The target is a bacterial mRNA interferase: MSRGIPARGDILELSLDPTRGHEIRGTRPVLVLSADAFNKASGLLLVAPITQGGAAARETGFSVTLMGSGTRTQGVVLCDQTRTIDARARTFKRVEKAPASLVEEALDAVRSILE

The starting binder is an 80-residue minibinder: MDERARYYVIALKIIARNAERDLDAGADPSEIAEELDIFERLIDLLGRYAEETGDEEALRAVREFREKRRRLRERLERLQ

Structure prediction before any mutation:
Amino acid sequence: MSRGIPARGDILELSLDPTRGHEIRGTRPVLVLSADAFNKASGLLLVAPITQGGAAARETGFSVTLMGSGTRTQGVVLCDQTRTIDARARTFKRVEKAPASLVEEALDAVRSILE
Amino acid sequence: MDERARYYVIALKIIARNAERDLDAGADPSEIAEELDIFERLIDLLGRYAEETGDEEALRAVREFREKRRRLRERLERLQ
């Protein structure tokens, strides 16, 4: 099966620092926020990390909870910690797709940070 | 500016913000260089799209991002 470019709303598992350390810190779930046309044209993804545990201490006006959304992935989407990654250069696994309403919430948070 | 161009601008703002924060925090220069490489590629992509669509607002944004790219590169060079 060909590996398509991830789509907006995909939750992926990927290493955010695959070439960095003396050890790999493991994979982390991320939410793809960029539009499908952008992803395909650029080969890039705008992603926000998803975190658990200490996430409550890091909640700002820019976190979006996955609680109650129906996803298997749990935690909060950290919309103030978005990164752009090269999808063609990174190893990732597609986990599931987040609901469109959650993606819209996350996009609104990112936009408000940039105002 | 249309929706696609707006997405390019949002991504560029995020990369620039991250690069500035990484520079301020003294992060690894090779990691910052990678961020700036992505920044340059996306600026070029927006520029080509803006020319194809005749979007003058997007072309202005490209000029602003090119200037910001230059300043960020200068800061990075001071670390090397």

The target site has a nonpolar patch, made of Phe38, Val110, Ile113 and Leu114 on helices and Leu44, Leu46 and Ile85 on strands. Its polar residues include Asp80, Gln81, Thr82 and Arg90 in loops and Arg83, Thr84 and Asp86 on a strand. All structures and outcomes here are computed predictions, not measurements.

Each mutant carries swaps in the binder and is compared with the parent sequence, meaning the best design so far. The first parent has no reliably predicted position on the target.

## Mutant 1: Asp22→Asn

Asp22→Asn leaves the binder's predicted hold on the target about as it was. The swap removes a negative charge from helix 1 while keeping a similar shape. Neither version docks convincingly, so there are no contacts to compare, and the parent sequence stays.

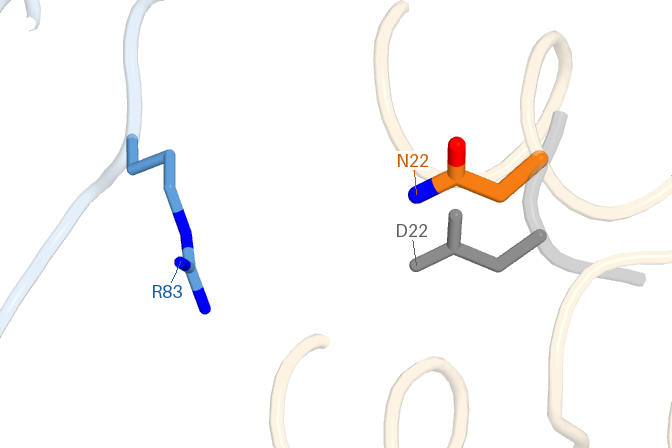
Asp22→Asn near target Arg83, with the old side chain in gray, the new one in orange and the target in blue. Dashes in these pictures mark polar contacts in a single prediction; a bond that most other predictions lack is treated as absent in the text.

## Mutant 2: Ile10→Asn and Ile15→His

Against the parent sequence, Ile10→Asn with Ile15→His is predicted to be worse. Two nonpolar side chains on helix 1 become polar, which may remove surface suited to a greasy site. With no dependable pose before or after, neither swap can be singled out, and both are dropped.

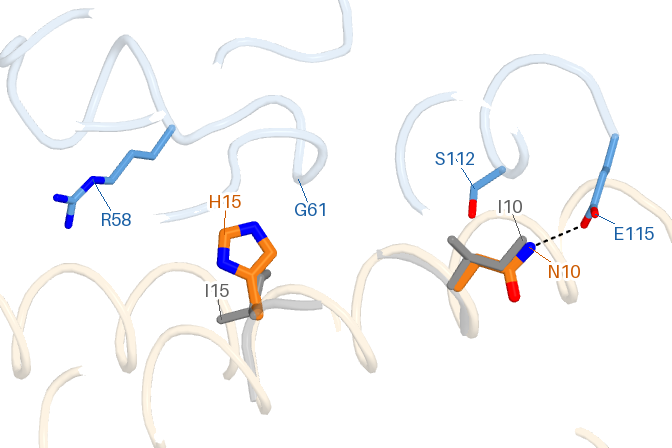
Ile10→Asn and Ile15→His, with the old binder laid onto the new pose, and target Arg58, Gly61, Ser112 and Glu115.

## Mutant 3: Arg41→Ala

The Arg41→Ala swap seems to hurt in the prediction. Helix 2 trades a long, positive side chain for a methyl group, but the binder's placement remains uncertain, so contacts cannot explain the loss. Arg41 stays.

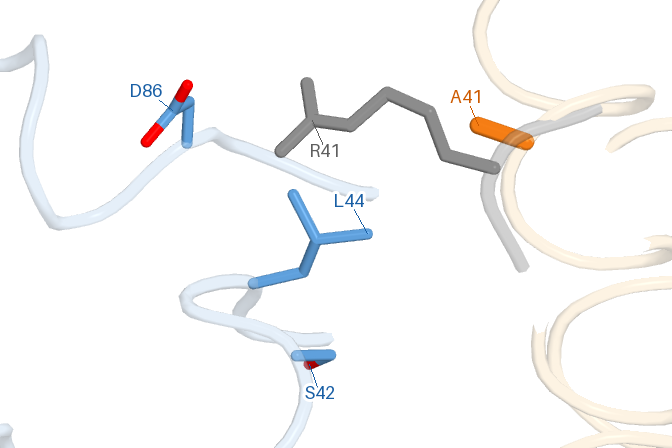
Arg41→Ala with target Ser42, Leu44 and Asp86.

## Mutant 4: Arg4→Gly and Arg41→Gln

Together, Arg4→Gly and Arg41→Gln leave the modelled grip roughly unchanged. The parent has no settled pose, and in the mutant neither Gly4 on helix 1 nor Gln41 on helix 2 touches the target consistently. The swaps could each be neutral or could offset one another, and neither is kept.

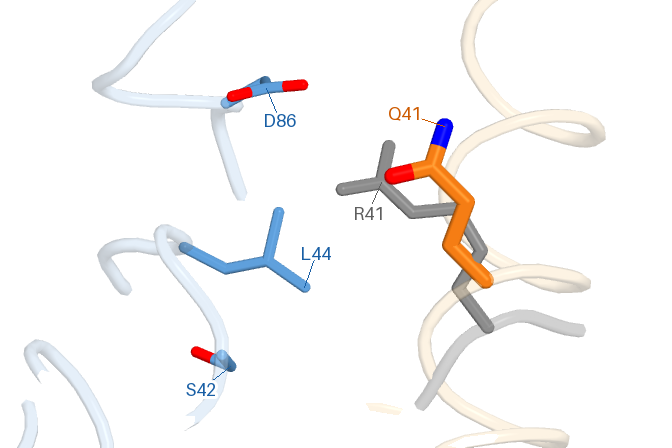
Arg41→Gln with target Ser42, Leu44 and Asp86.

## Mutant 5: Asp28→Glu

Asp28→Glu is computed to be about equivalent to the parent sequence. This binder loop residue keeps its charge and grows by one methylene group. Docking is still unresolved, and the starting design remains the parent.

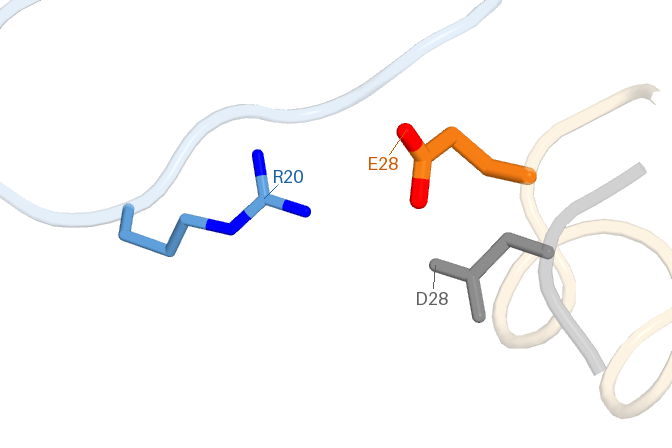
Asp28→Glu with target Arg20.

## Mutant 6: Ile14→Leu and Asn18→Ala

The Ile14→Leu and Asn18→Ala pair is predicted to help greatly. A binder with no clear placement now has a defined one. On helix 1, Leu14 rests against target Leu46, Val110 and Leu114, while Ala18 just brushes target Thr82 and Arg83.

Leucine may fit this nonpolar cluster better than isoleucine, and both new residues favor a helix more than those they replace. This mutant alone cannot divide the credit. Both swaps enter the parent sequence.

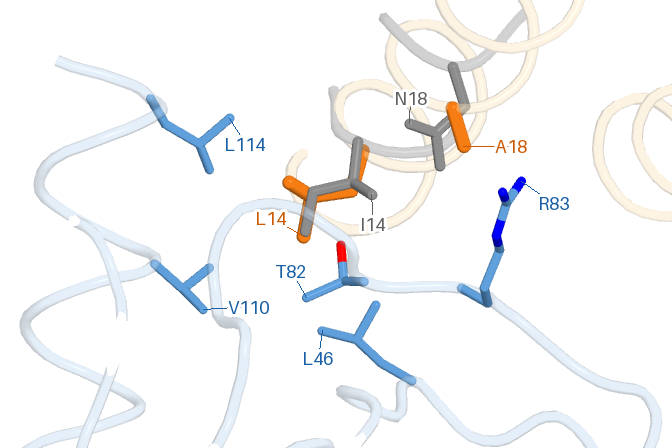
Ile14→Leu and Asn18→Ala with target Leu46, Thr82, Arg83, Val110 and Leu114.

## Mutant 7: Ser30→Ala

Ser30→Ala leaves the expected hold much the same as the new parent's. Neither side chain makes lasting contact with the target from this helix 2 position, which is probably why losing the hydroxyl matters little. Ser30 is retained.

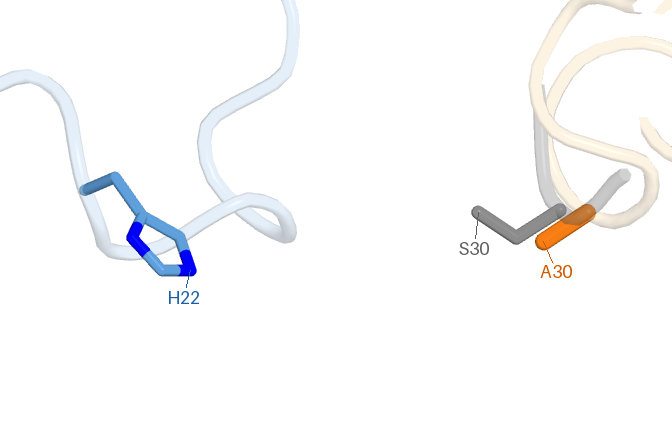
Ser30→Ala with target His22.

## Mutant 8: Ile38→Phe

Compared with the parent sequence, Ile38→Phe comes out far worse in the prediction. Ile38, on helix 2, lies against target Leu44, Thr84 and Ile85. Phenylalanine keeps those neighbors and also reaches target Asp86.

Elsewhere, binder Leu42 loses target Leu44, while binder Tyr7 gains packing with target Ser34 and Phe38 and a hydrogen bond to the backbone of target Ala35. The bulky ring may shift how the binder sits, so added contacts need not mean a better fit. Ile38 stays.

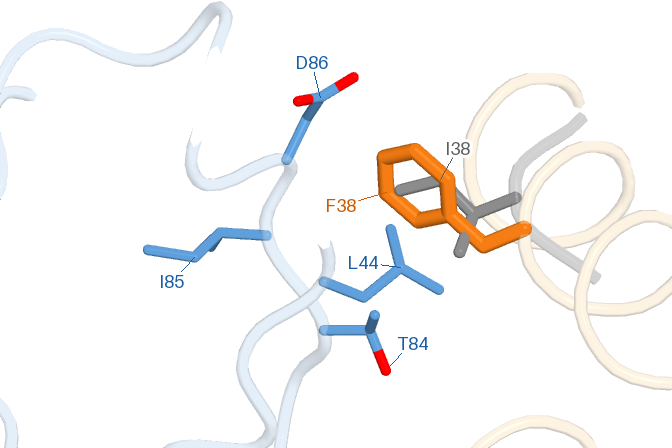
Ile38→Phe with target Leu44, Thr84, Ile85 and Asp86.

## Mutant 9: Arg17→Pro and Leu42→Phe

Combining Arg17→Pro with Leu42→Phe seems to hurt predicted binding badly. In the parent, Arg17 on helix 1 leans on target Ile113, and Leu42 on helix 2 meets target Phe38 and Leu44. The mutant has no trustworthy pose. Proline tends to break helices and phenylalanine could crowd the interface, so either might be responsible. Both are discarded.

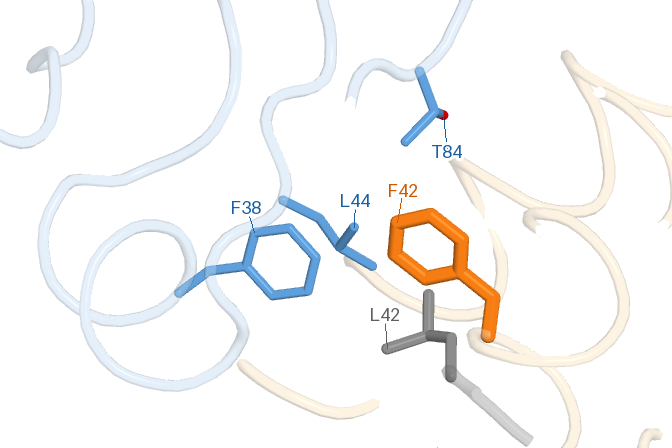
Leu42→Phe with target Phe38, Leu44 and Thr84.

## Mutant 10: Arg21→Trp

Arg21→Trp leaves the modelled hold far looser. From helix 1, Arg21 hydrogen-bonds to the backbone of target Asp80 and Thr82, despite lying near the positive charge of target Arg83. Tryptophan finds no stable contact. Arginine's reach and multiple hydrogen-bond donors apparently outweigh the repulsion, and it is kept.

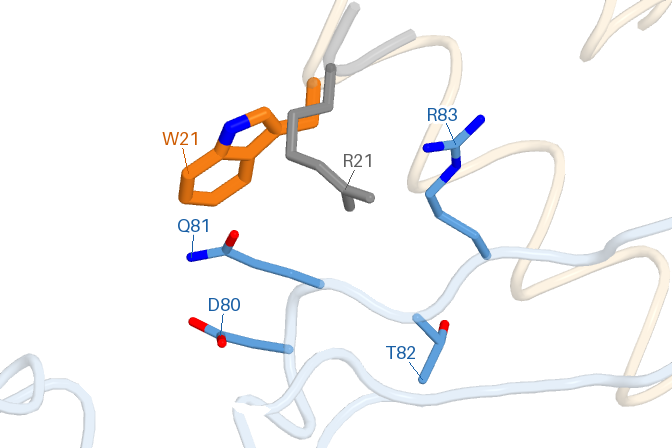
Arg21→Trp with target Asp80, Gln81, Thr82 and Arg83.

## Mutant 11: Lys13→Phe

Set against the parent sequence, Lys13→Phe is computed to be far worse. Lys13 on helix 1 only grazes target Leu114. Phenylalanine packs against it, but binder Leu14 loses both target Val110 and Leu114. The ring seems to gain its contact at the expense of a more useful neighbor, and the swap is dropped.

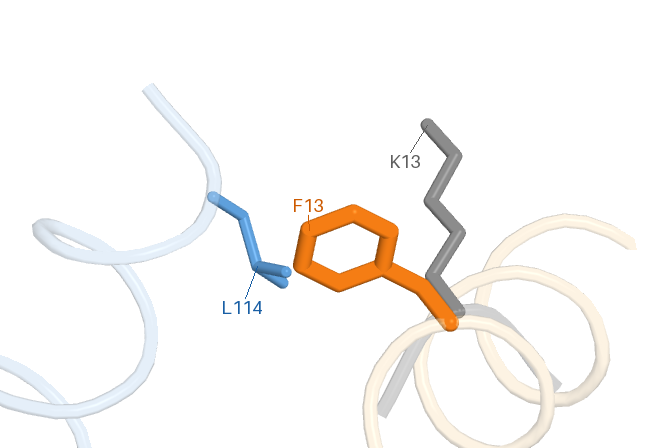
Lys13→Phe with target Leu114.

## Mutant 12: Ile10→Ala

The Ile10→Ala swap seems to help in the model. Ile10 on helix 1 sits against target Leu114, which alanine hardly reaches. Meanwhile, binder Tyr7 gains hydrogen bonds to target Arg8 and the backbone of target Ala35, plus packing with target Phe38.

A small, helix-friendly residue may let this end of the helix settle more comfortably. The earlier asparagine here is a poor comparison, since it came with another swap in a different parent. Ala10 joins the parent sequence.

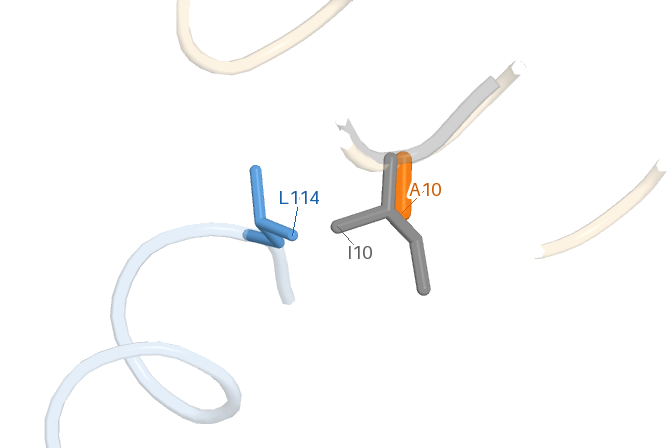
Ile10→Ala with target Leu114.

## Mutant 13: Asp22→Leu

Asp22→Leu leaves the predicted grip looser. Asp22 has no persistent target contact in the parent, and leucine merely skims target Arg83. Binder Arg21 gains a hydrogen bond to the backbone of target Gln81, and binder Glu31 a salt bridge with target Arg83, while binder Tyr7 loses its bond to target Arg8.

These mixed changes do not clearly explain the result. Since asparagine was tolerated earlier, albeit without a settled pose, the position may simply prefer a polar residue. Asp22 stays.

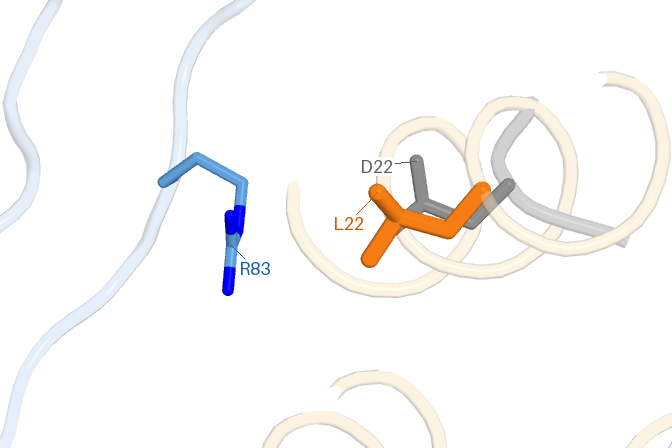
Asp22→Leu with target Arg83.

## Mutant 14: Arg17→Glu

Relative to the parent sequence, Arg17→Glu is predicted to be worse. Arginine lies along target Ile113, whereas the shorter glutamate scarcely meets it. Reduced packing is a plausible cause, and a negative charge may also be unwelcome near target Asp80. The parent keeps Arg17.

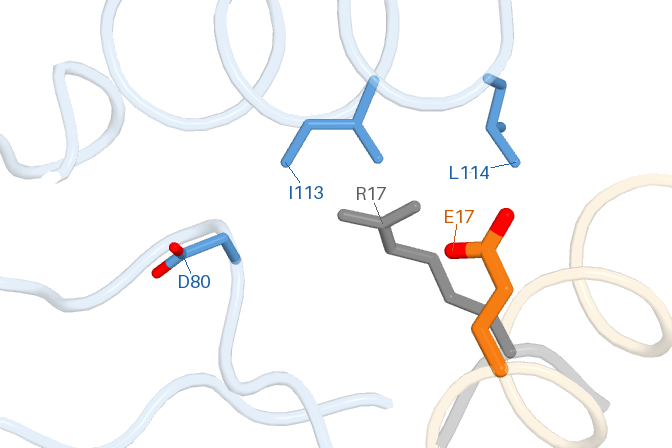
Arg17→Glu with target Asp80, Ile113 and Leu114.

## Mutant 15: Ile15→Tyr

The Ile15→Tyr swap appears to hurt severely in the prediction. Ile15 on helix 1 nestles against target Thr84, and with tyrosine the binder can no longer be placed with confidence. There may be too little room for a ring, which would also fit the earlier histidine mutant, though that carried a second swap. Ile15 remains.

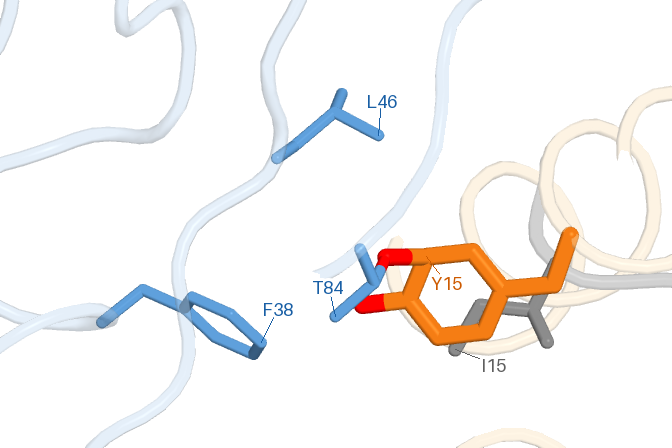
Ile15→Tyr with target Phe38, Leu46 and Thr84.

## Mutant 16: Leu14→Ile

Leu14→Ile leaves the computed hold far looser. Isoleucine still meets target Leu46 and Leu114 but trades target Val110 for Thr82, while binder Ala11 picks up target Leu46.

This reversal isolates one swap from mutant 6 and shows that leucine matters even with Ala18 present. The two side chains are isomers, so shape is the likely cause: leucine branches farther from the backbone and may reach target Val110 more easily. Leu14 stays.

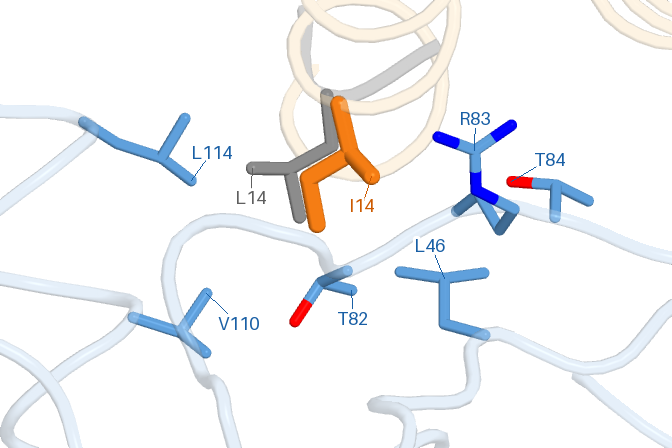
Leu14→Ile with target Leu46, Thr82, Arg83, Thr84, Val110 and Leu114.

## Mutant 17: Ala11→Met

Against the parent sequence, Ala11→Met is predicted to be better. Alanine on helix 1 contacts target Phe38, while methionine spans both Phe38 and Leu46. Its flexible, nonpolar chain probably fills space that alanine leaves open. Binder Tyr7 loses its bond to target Arg8 and binder Leu42 loses target Leu44, so neither contact seems essential. Met11 is carried forward.

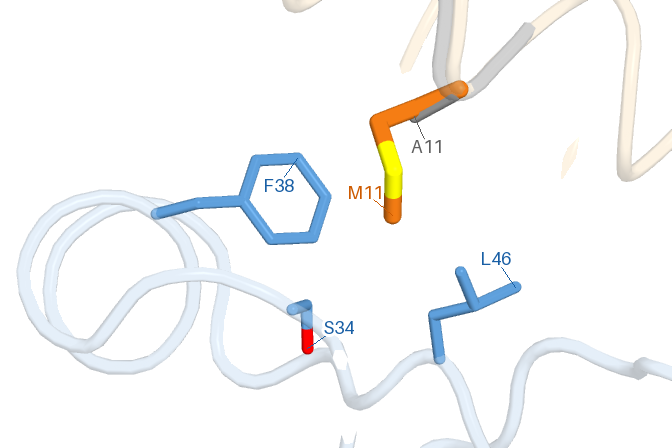
Ala11→Met with target Ser34, Phe38 and Leu46.

## What this target wants

The best design carries Ile10→Ala, Ala11→Met, Ile14→Leu and Asn18→Ala. It is predicted to be far better than the start, with a confidently modelled interface.

Its sequence is: MDERARYYVAMLKLIARAAERDLDAGADPSEIAEELDIFERLIDLLGRYAEETGDEEALRAVREFREKRRRLRERLERLQ

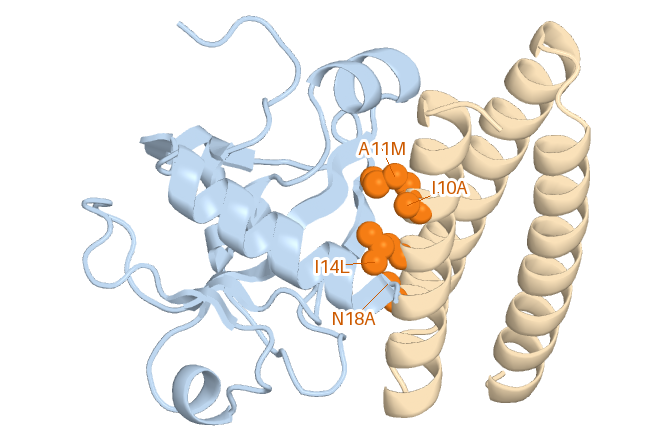
The whole final complex, with the target in pale blue, the binder in pale orange and side chains that differ from the start as orange spheres.

The predictions favor a closely fitted, largely aliphatic core. On the binder, that means leucine at 14 against target Leu46, Val110 and Leu114, methionine at 11 across target Phe38 and Leu46, and isoleucines at 15 and 38 around target Thr84, with a small alanine at 10. Binder Tyr7, Tyr8 and Leu42 also cover target Phe38, although their individual worth, like that of Ala18, is untested.

Around that core, the predictions favor arginines at binder positions 17 and 21, both hydrogen-bonded to the backbone of target Asp80 in the final model, and a polar residue at 22. That model also shows complementary charges: binder Asp22 and Glu35 pair with target Arg83, binder Glu31 and Glu34 with target Arg90, and binder Arg41 with target Asp86.

The predictions argue against the aromatic replacements tried at binder positions 13, 15, 21 and 38, and against isoleucine at 14, glutamate at 17 and leucine at 22. Proline at 17 and phenylalanine at 42 are disfavored as a pair. They favor extra bulk where it appears to fill open space while leaving the packing of binder Leu14 intact.